Designing a helical minibinder against a Microvirga cold-shock protein

The site on this cold-shock protein from Microvirga posed a problem of mixed chemistry. Its strands and loops placed valine and leucine side chains beside small polar residues, exposed backbone and positive charges. A binder had to cover the nonpolar parts without stranding polar groups away from water or a partner. All structures and effects on binding described here were computed, and none was measured.

Target sequence: MTQKFQVGQTVLPAHSRGANPGTYVIVQVLPETSHERQYRIKSLSSASEGVVGETQIKARETEPSLR

Starting binder, 94 residues: SLRREIEKEKAKIKKAADKQISVIKRVLKKRDFSKKNVKEIENLAIDISDRVMSARKRLKDHPELKELENEIMSIFRRATRVLFEHLDALAEHQ

Modelled complex:
């Protein structure tokens, strides 16, 4: 029952094929369902928020921001 | 020492958080919703997150410094709350 992501961590959609999927932050770790642990995430650039399973997201790789 | 190093990181996180809040307020007051300004806000949020996660990783095995981690998380939560309270307005003009 290892928690893969932590509150404060930035994540990306795991399987997005869109142009710019946007960056989200974990704001809450939710109780595990029978299938996987869930997280509340919020976009850093839009009003989007939602609950996603652990397999729906991946850690954002750290890299220098050019902006 | 680790405590001294994390105190320095906390100060950097606070500076970034205060700057993000200042930029958000300026953008909203002047209604200057350029992509450059909105991206700056997003980049500051990413920088804050990266620094918070780095500090938390360094503190993982140091429960004697829990209060310092709590202070860092308080700064992060405040900045994040301000961002999300205004995100609708920032996003509406994109």
């Amino acid at each position: 029952m290892t928690q893969k992501f932590q509150v404060g961590q930035t994540v990306l959609p795991a399987h997005s094929r869109g142009a710019n999927p946007g960056t989200y932050v974990i704001v809450q770790v939710l109780p595990e369902t029978s299938h996987e642990r869930q997280y509340r995430i919020k976009s850093l650039s839009s009003a989007s928020e939602g609950v996603v399973g652990e397999t729906q997201i991946k850690a954002r790789e750290t890299e220098p921001s050019l902006r | 020492s680790l405590r001294r190093e994390i105190e320095k990181e906390k100060a950097k996180i606070k500076k970034a958080a205060d700057k993000q809040i200042s930029v958000i307020k300026r953008v909203l007051k002047k209604r200057d919703f350029s992509k450059k300004n909105v991206k700056e806000i997003e980049n500051l949020a990413i920088d804050i997150s990266d620094r918070v996660m780095s500090a938390r990783k360094r503190l993982k095995d140091h429960p004697e410094l829990k209060e310092l981690e709590n202070e860092i998380m308080s700064i992060f939560r405040r900045a994040t709350r301000v961002l999300f309270e205004h995100l609708d307005a920032l996003a509406e003009h994109q």

The binder faced the target with its second and third helices. Each step changed the incumbent, the best design so far, and was judged against it.

1. L83P replaced a leucine in helix 3 that only grazed the target's Leu44. The change was predicted to weaken binding and was dropped. The variant could not be placed reliably on the target. Proline lacks the amide hydrogen that a helix needs, so the cost probably came from the backbone more than from the small contact.

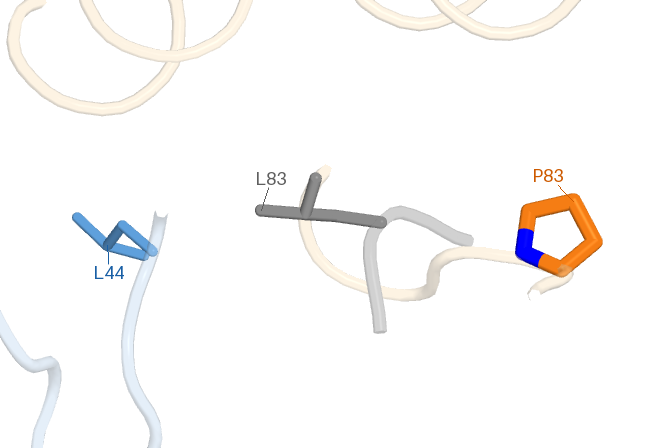
L83P is overlaid on the earlier pose near target Leu44, with the old side chain gray, the new one orange and the target blue. These views use one predicted model apiece and draw its polar contacts as dashes; a bond that most other predictions lack is treated as absent in the text.

2. E42H changed a glutamate in helix 2 that lay against target Leu44. The predicted effect was negative, and the starting design stayed. The new binding geometry was uncertain, but a stiff, mostly neutral ring may have been a poor substitute for a flexible acidic chain.

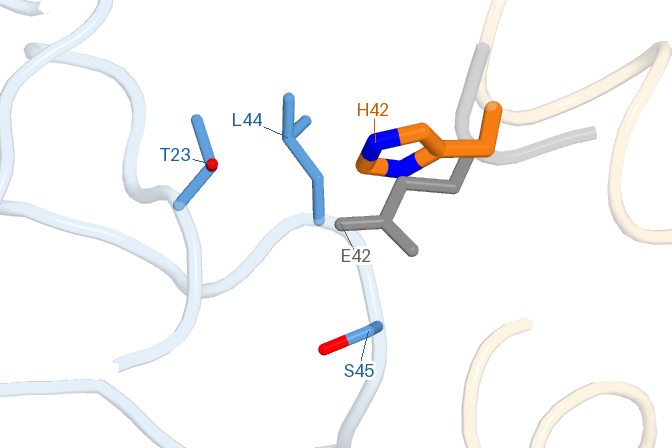
E42H is shown with target Thr23, Leu44 and Ser45.

3. R77A shortened an arginine in helix 3 that brushed target Val7. It was predicted to strengthen binding, and the variant became the incumbent. Ala77 made no lasting contact, but the binder shifted. Its Ile46 gained target Thr10, and its Ser49 settled against Gln9 and Thr10, giving up a hydrogen bond to the Gly8 backbone. Binder Ala45 and Met53 lost Leu44 and Gly8, respectively. Removing a long side chain may have let the helices seat more favorably.

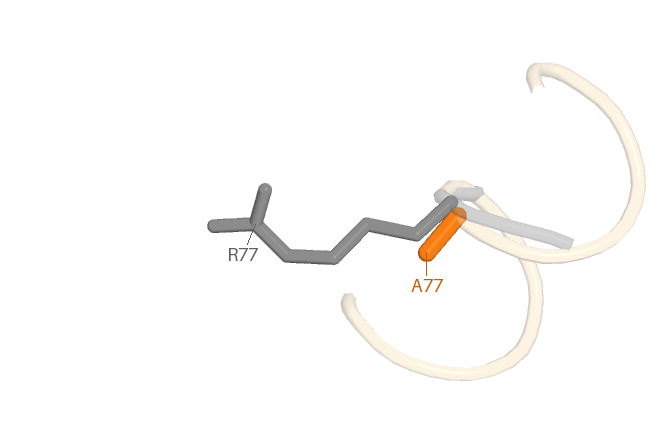
R77A is shown with the old binder overlaid on the new pose.

4. R56F and L87P came together. Arg56, in helix 2, had lightly touched target Gln6, while Leu87, in helix 3, had rested on target Lys42 and Leu44. The pair was predicted to destabilize the complex greatly and was discarded. No dependable arrangement emerged. Either a helix distorted by proline or an ill-fitting ring could have been responsible.

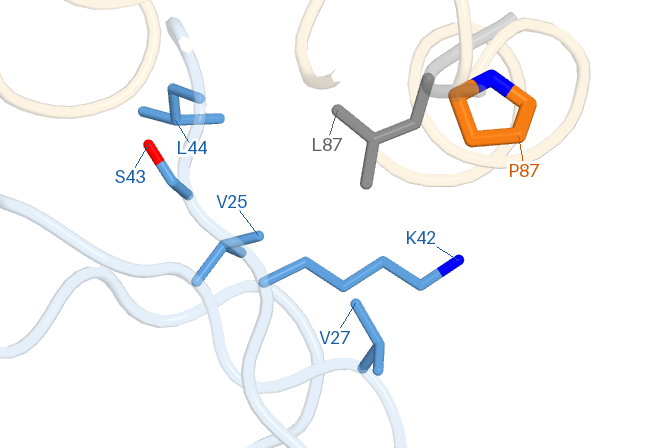
L87P is overlaid on the earlier pose with target Val25, Val27, Lys42, Ser43 and Leu44.

5. R56G and Q94N altered two marginal contacts, those of Arg56 with target Gln6 and of the terminal Gln94 with target Ser45. The variant was inferior by the score and was not kept. Gly56 had no steady partner, and Asn94 only skimmed target Ser45 and Ser46. Glycine may have loosened helix 2, although neither change was tested alone.

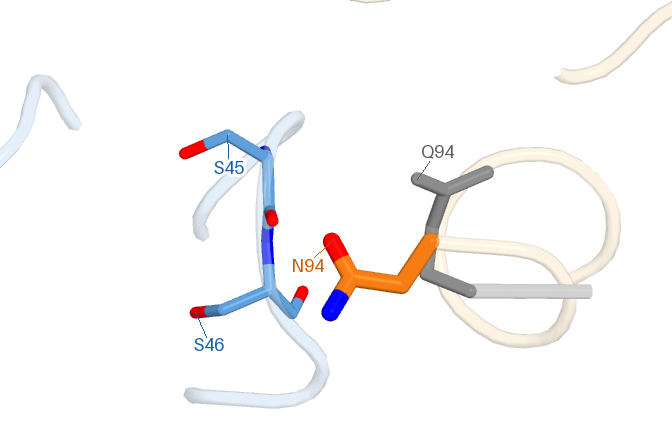
Q94N is shown with target Ser45 and Ser46.

6. S49Y and L87D changed both contact helices. Ser49 had fitted against target Gln9 and Thr10, hydrogen-bonding to the latter's backbone, and Leu87 had covered Lys42 and Leu44. The changes were predicted to diminish binding sharply, so the incumbent stood. The variant had no trustworthy placement. Crowding by tyrosine and a charge forced against target Leu44 were both plausible causes.

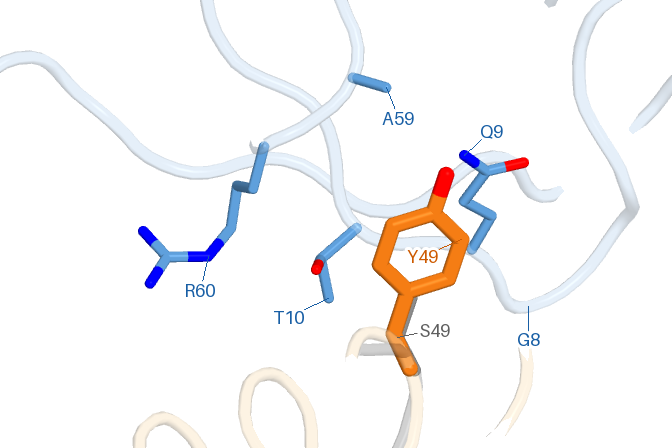
S49Y is overlaid on the earlier pose with target Gly8, Gln9, Thr10, Ala59 and Arg60.

7. M53N replaced a methionine in helix 2 that lay across target Gln6 and Gln9. The change was predicted to weaken binding and was set aside. New contacts could not be assigned with confidence. Glutamine has methylene groups that a flexible nonpolar chain can cover, and the shorter, polar asparagine was probably less able to do so.

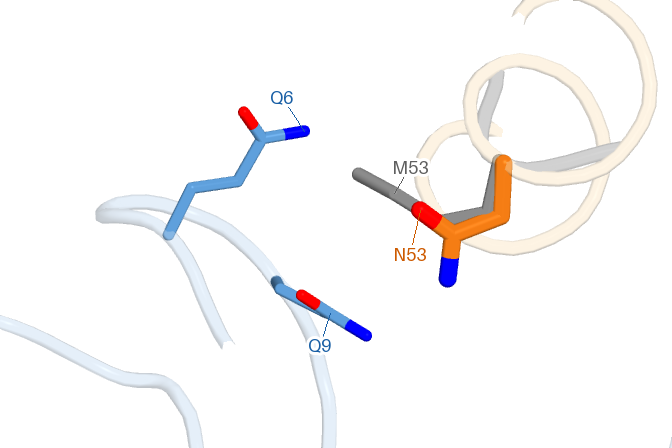
M53N is shown with target Gln6 and Gln9.

8. R51H changed an arginine in helix 2 with no persistent target contact. The predicted effect was neutral, and the incumbent remained. His51 also found no partner. Elsewhere, binder Arg56 closed onto target Gln6 and binder Val38 left target Ser45, apparently with little net consequence.

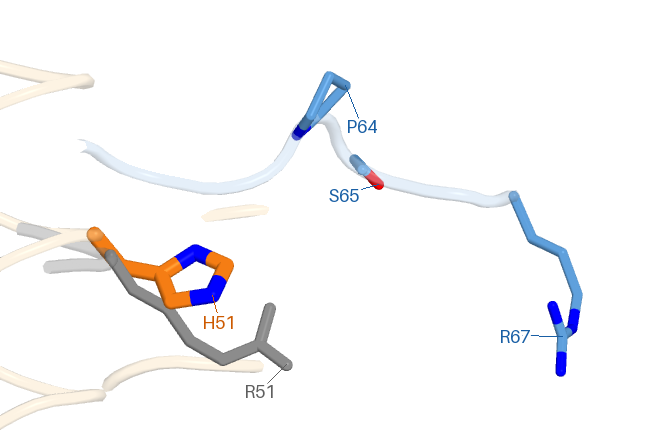
R51H is shown with target Pro64, Ser65 and Arg67.

9. R3L replaced an arginine in helix 1, away from the interface. Predicted binding was essentially unchanged, and the change was not carried forward. Leu3 likewise stayed clear of the target, which probably explained the indifference. The contact between binder Val38 and target Ser45 again disappeared.

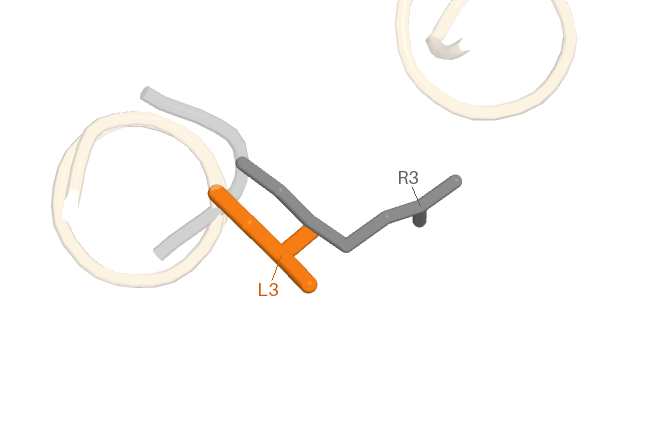
R3L is shown with no target residue close enough to draw.

10. V38A and E42D shortened two side chains in helix 2, which had touched target Ser45 and Leu44, respectively. Together they were predicted to boost binding greatly, and both entered the incumbent. Ala38 made no steady contact, while Asp42 stayed on Leu44. Binder Ala45 regained Leu44, and binder Leu87 and Leu90 reached target Ala47 and Ser46, respectively. Less bulk perhaps allowed a closer fit around this target loop, but this step alone could not apportion the credit.

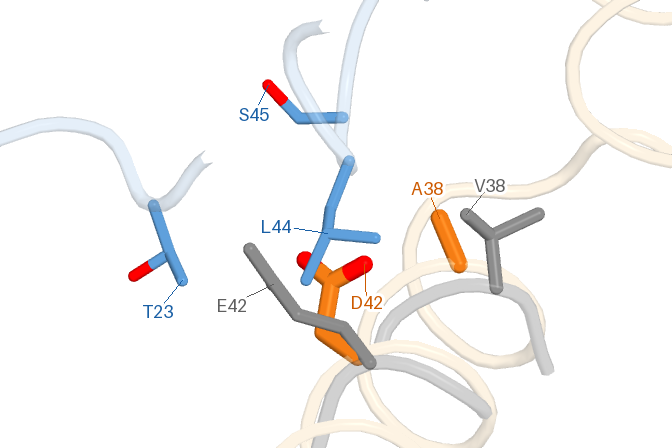
E42D and V38A are shown with target Thr23, Leu44 and Ser45.

11. R56F, now alone, replaced the arginine that grazed target Gln6. The predicted effect was strongly negative, and arginine was retained. No reliable complex was obtained, and so faint a contact did not explain so large a loss. Since the glycine variant in step 5 had also fared worse, this position may have favored a long, polar, helix-forming residue. The result also meant that the loss in step 4 could not simply be assigned to proline.

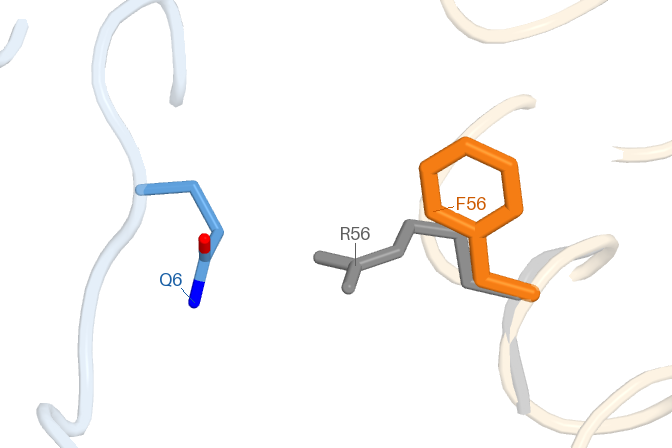
R56F is overlaid on the earlier pose near target Gln6.

12. D42L put leucine in place of the aspartate resting on target Leu44. The variant was far inferior by the score and was rejected. Leu42 still touched Leu44, but binder Ala45 and Leu83 lost that residue, and binder Leu87 lost target Ala47. Pairing the two leucines seemed to disturb the surrounding fit, and removing a negative charge may also have mattered.

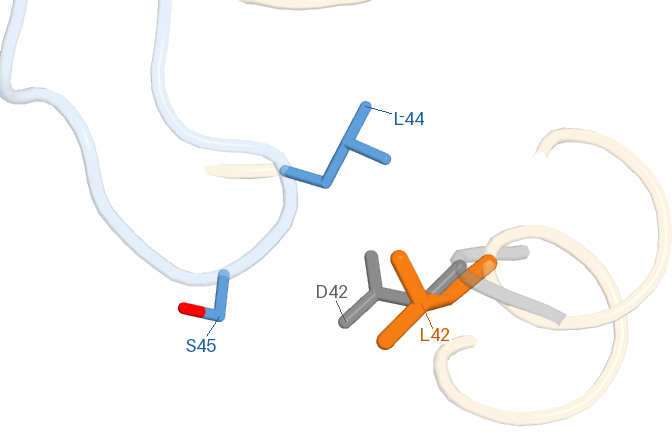
D42L is shown with target Leu44 and Ser45.

13. D42E lengthened the same aspartate on target Leu44 by one methylene, restoring the starting residue. This was predicted to stabilize the complex and gave a new incumbent. Glu42 kept the same contact, so the reason was not evident, although a longer chain might have covered Leu44 better while leaving its charge in water. The design now differed from that of step 3 only by V38A, which identified that change as the beneficial one in step 10.

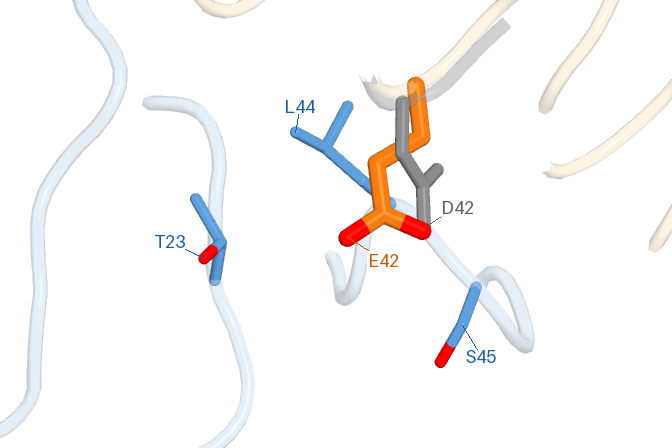
D42E is shown with target Thr23, Leu44 and Ser45.

14. L87F enlarged the leucine nestled among target Lys42, Leu44 and Ala47. It was predicted to diminish binding, so leucine stayed. Phe87 kept Lys42 and Leu44 but traded Ala47 for Val25. Binder Leu83 moved from Leu44 to Val25, while binder Phe84 lost Val25 and Ala45 lost Leu44. The ring was probably too bulky to fit without displacing its neighbors.

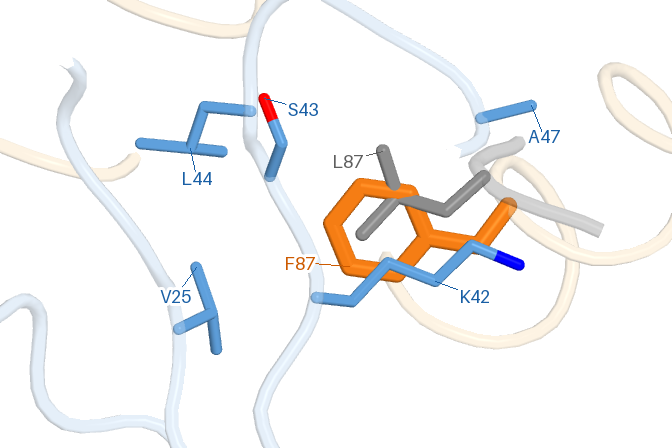
L87F is shown with target Val25, Lys42, Ser43, Leu44 and Ala47.

15. E85K reversed the charge of a residue in helix 3 that had no regular target partner. The variant was about equal by the score and was not adopted. Lys85 had no partner either, suggesting that this position faced solvent.

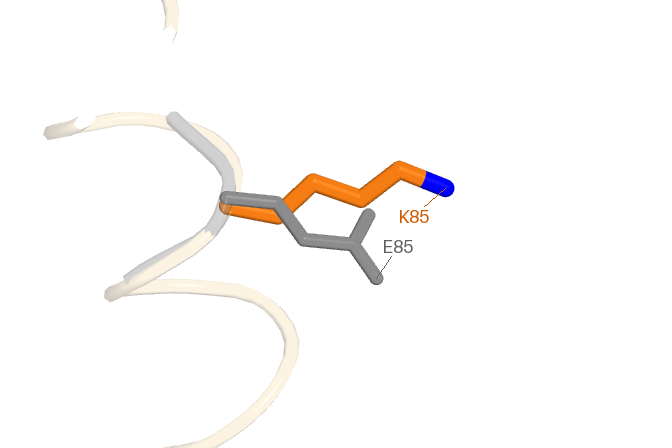
E85K is shown with no target residue within drawing range.

16. F84I replaced a ring in helix 3 that spanned target Val7, Val25 and Val27. The predicted effect was negligible, and the incumbent kept phenylalanine. Ile84 reached only Val27, but binder Thr80 picked up Val7, which may have compensated for the smaller hydrophobic side chain.

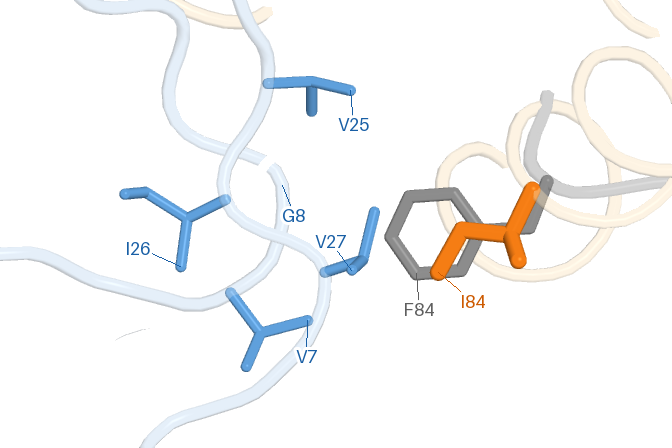
F84I is shown with target Val7, Gly8, Val25, Ile26 and Val27.

17. S49L and S54F replaced two serines in helix 2. Ser49 had touched target Gln9 and Thr10, hydrogen-bonding to both the backbone and side chain of Thr10, whereas Ser54 had no stable contact. The pair was predicted to weaken binding severely and was dropped. Leu49 kept the packing without the hydrogen bonds, and Phe54 found no partner. Target Thr23 exchanged binder Ile46 for packing and a hydrogen bond with Glu42. Binder Ala45 lost target Leu44, and binder Asp50 lost its salt bridge to target Arg60. The missing polar bonds were a likely cause, though S54F could not be ruled out.

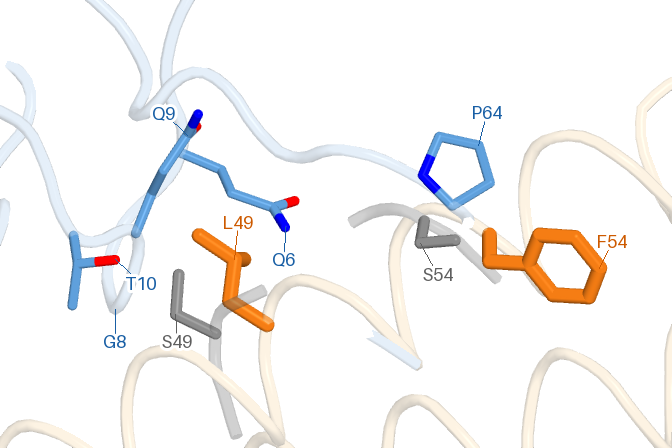
S49L and S54F are shown with target Gln6, Gly8, Gln9, Thr10 and Pro64.

The best design overall was the incumbent from step 13. It differed from the start by V38A and R77A, was far superior by the score, and had a confidently predicted interface.

Final sequence: SLRREIEKEKAKIKKAADKQISVIKRVLKKRDFSKKNAKEIENLAIDISDRVMSARKRLKDHPELKELENEIMSIFARATRVLFEHLDALAEHQ

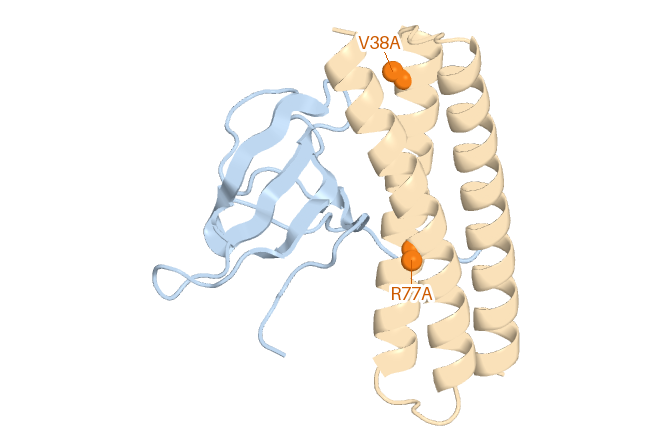
The final complex is shown with the target pale blue, the binder pale orange and the side chains that differ from the start as orange spheres.

For this target, the predictions favored nonpolar cover from binder helix 3. Leu83, Leu87 and Leu90 lined the target stretch from Lys42 to Ala47, with leucine preferred to phenylalanine at 87. Position 84 accepted phenylalanine or isoleucine at the target's valine patch, and binder Phe76 and Thr80 covered Gly8.

On helix 2, they favored mixed chemistry: glutamate at 42 beside target Leu44, methionine at 53 over Gln6 and Gln9, arginine at 56 to hydrogen-bond with Gln6, and probably a small hydroxyl side chain at 49 for Thr10. Binder Ala45 and Ile46 added packing, and Asp50 and Asp88 paired with target Arg60 and Lys42, though these positions were never varied. Alanine was preferred at the peripheral positions 38 and 77. The predictions argued against proline in the contact helices, leucine or histidine at 42, and phenylalanine at 56, and, on the evidence of paired changes only, against bulk at 49 or an acid at 87.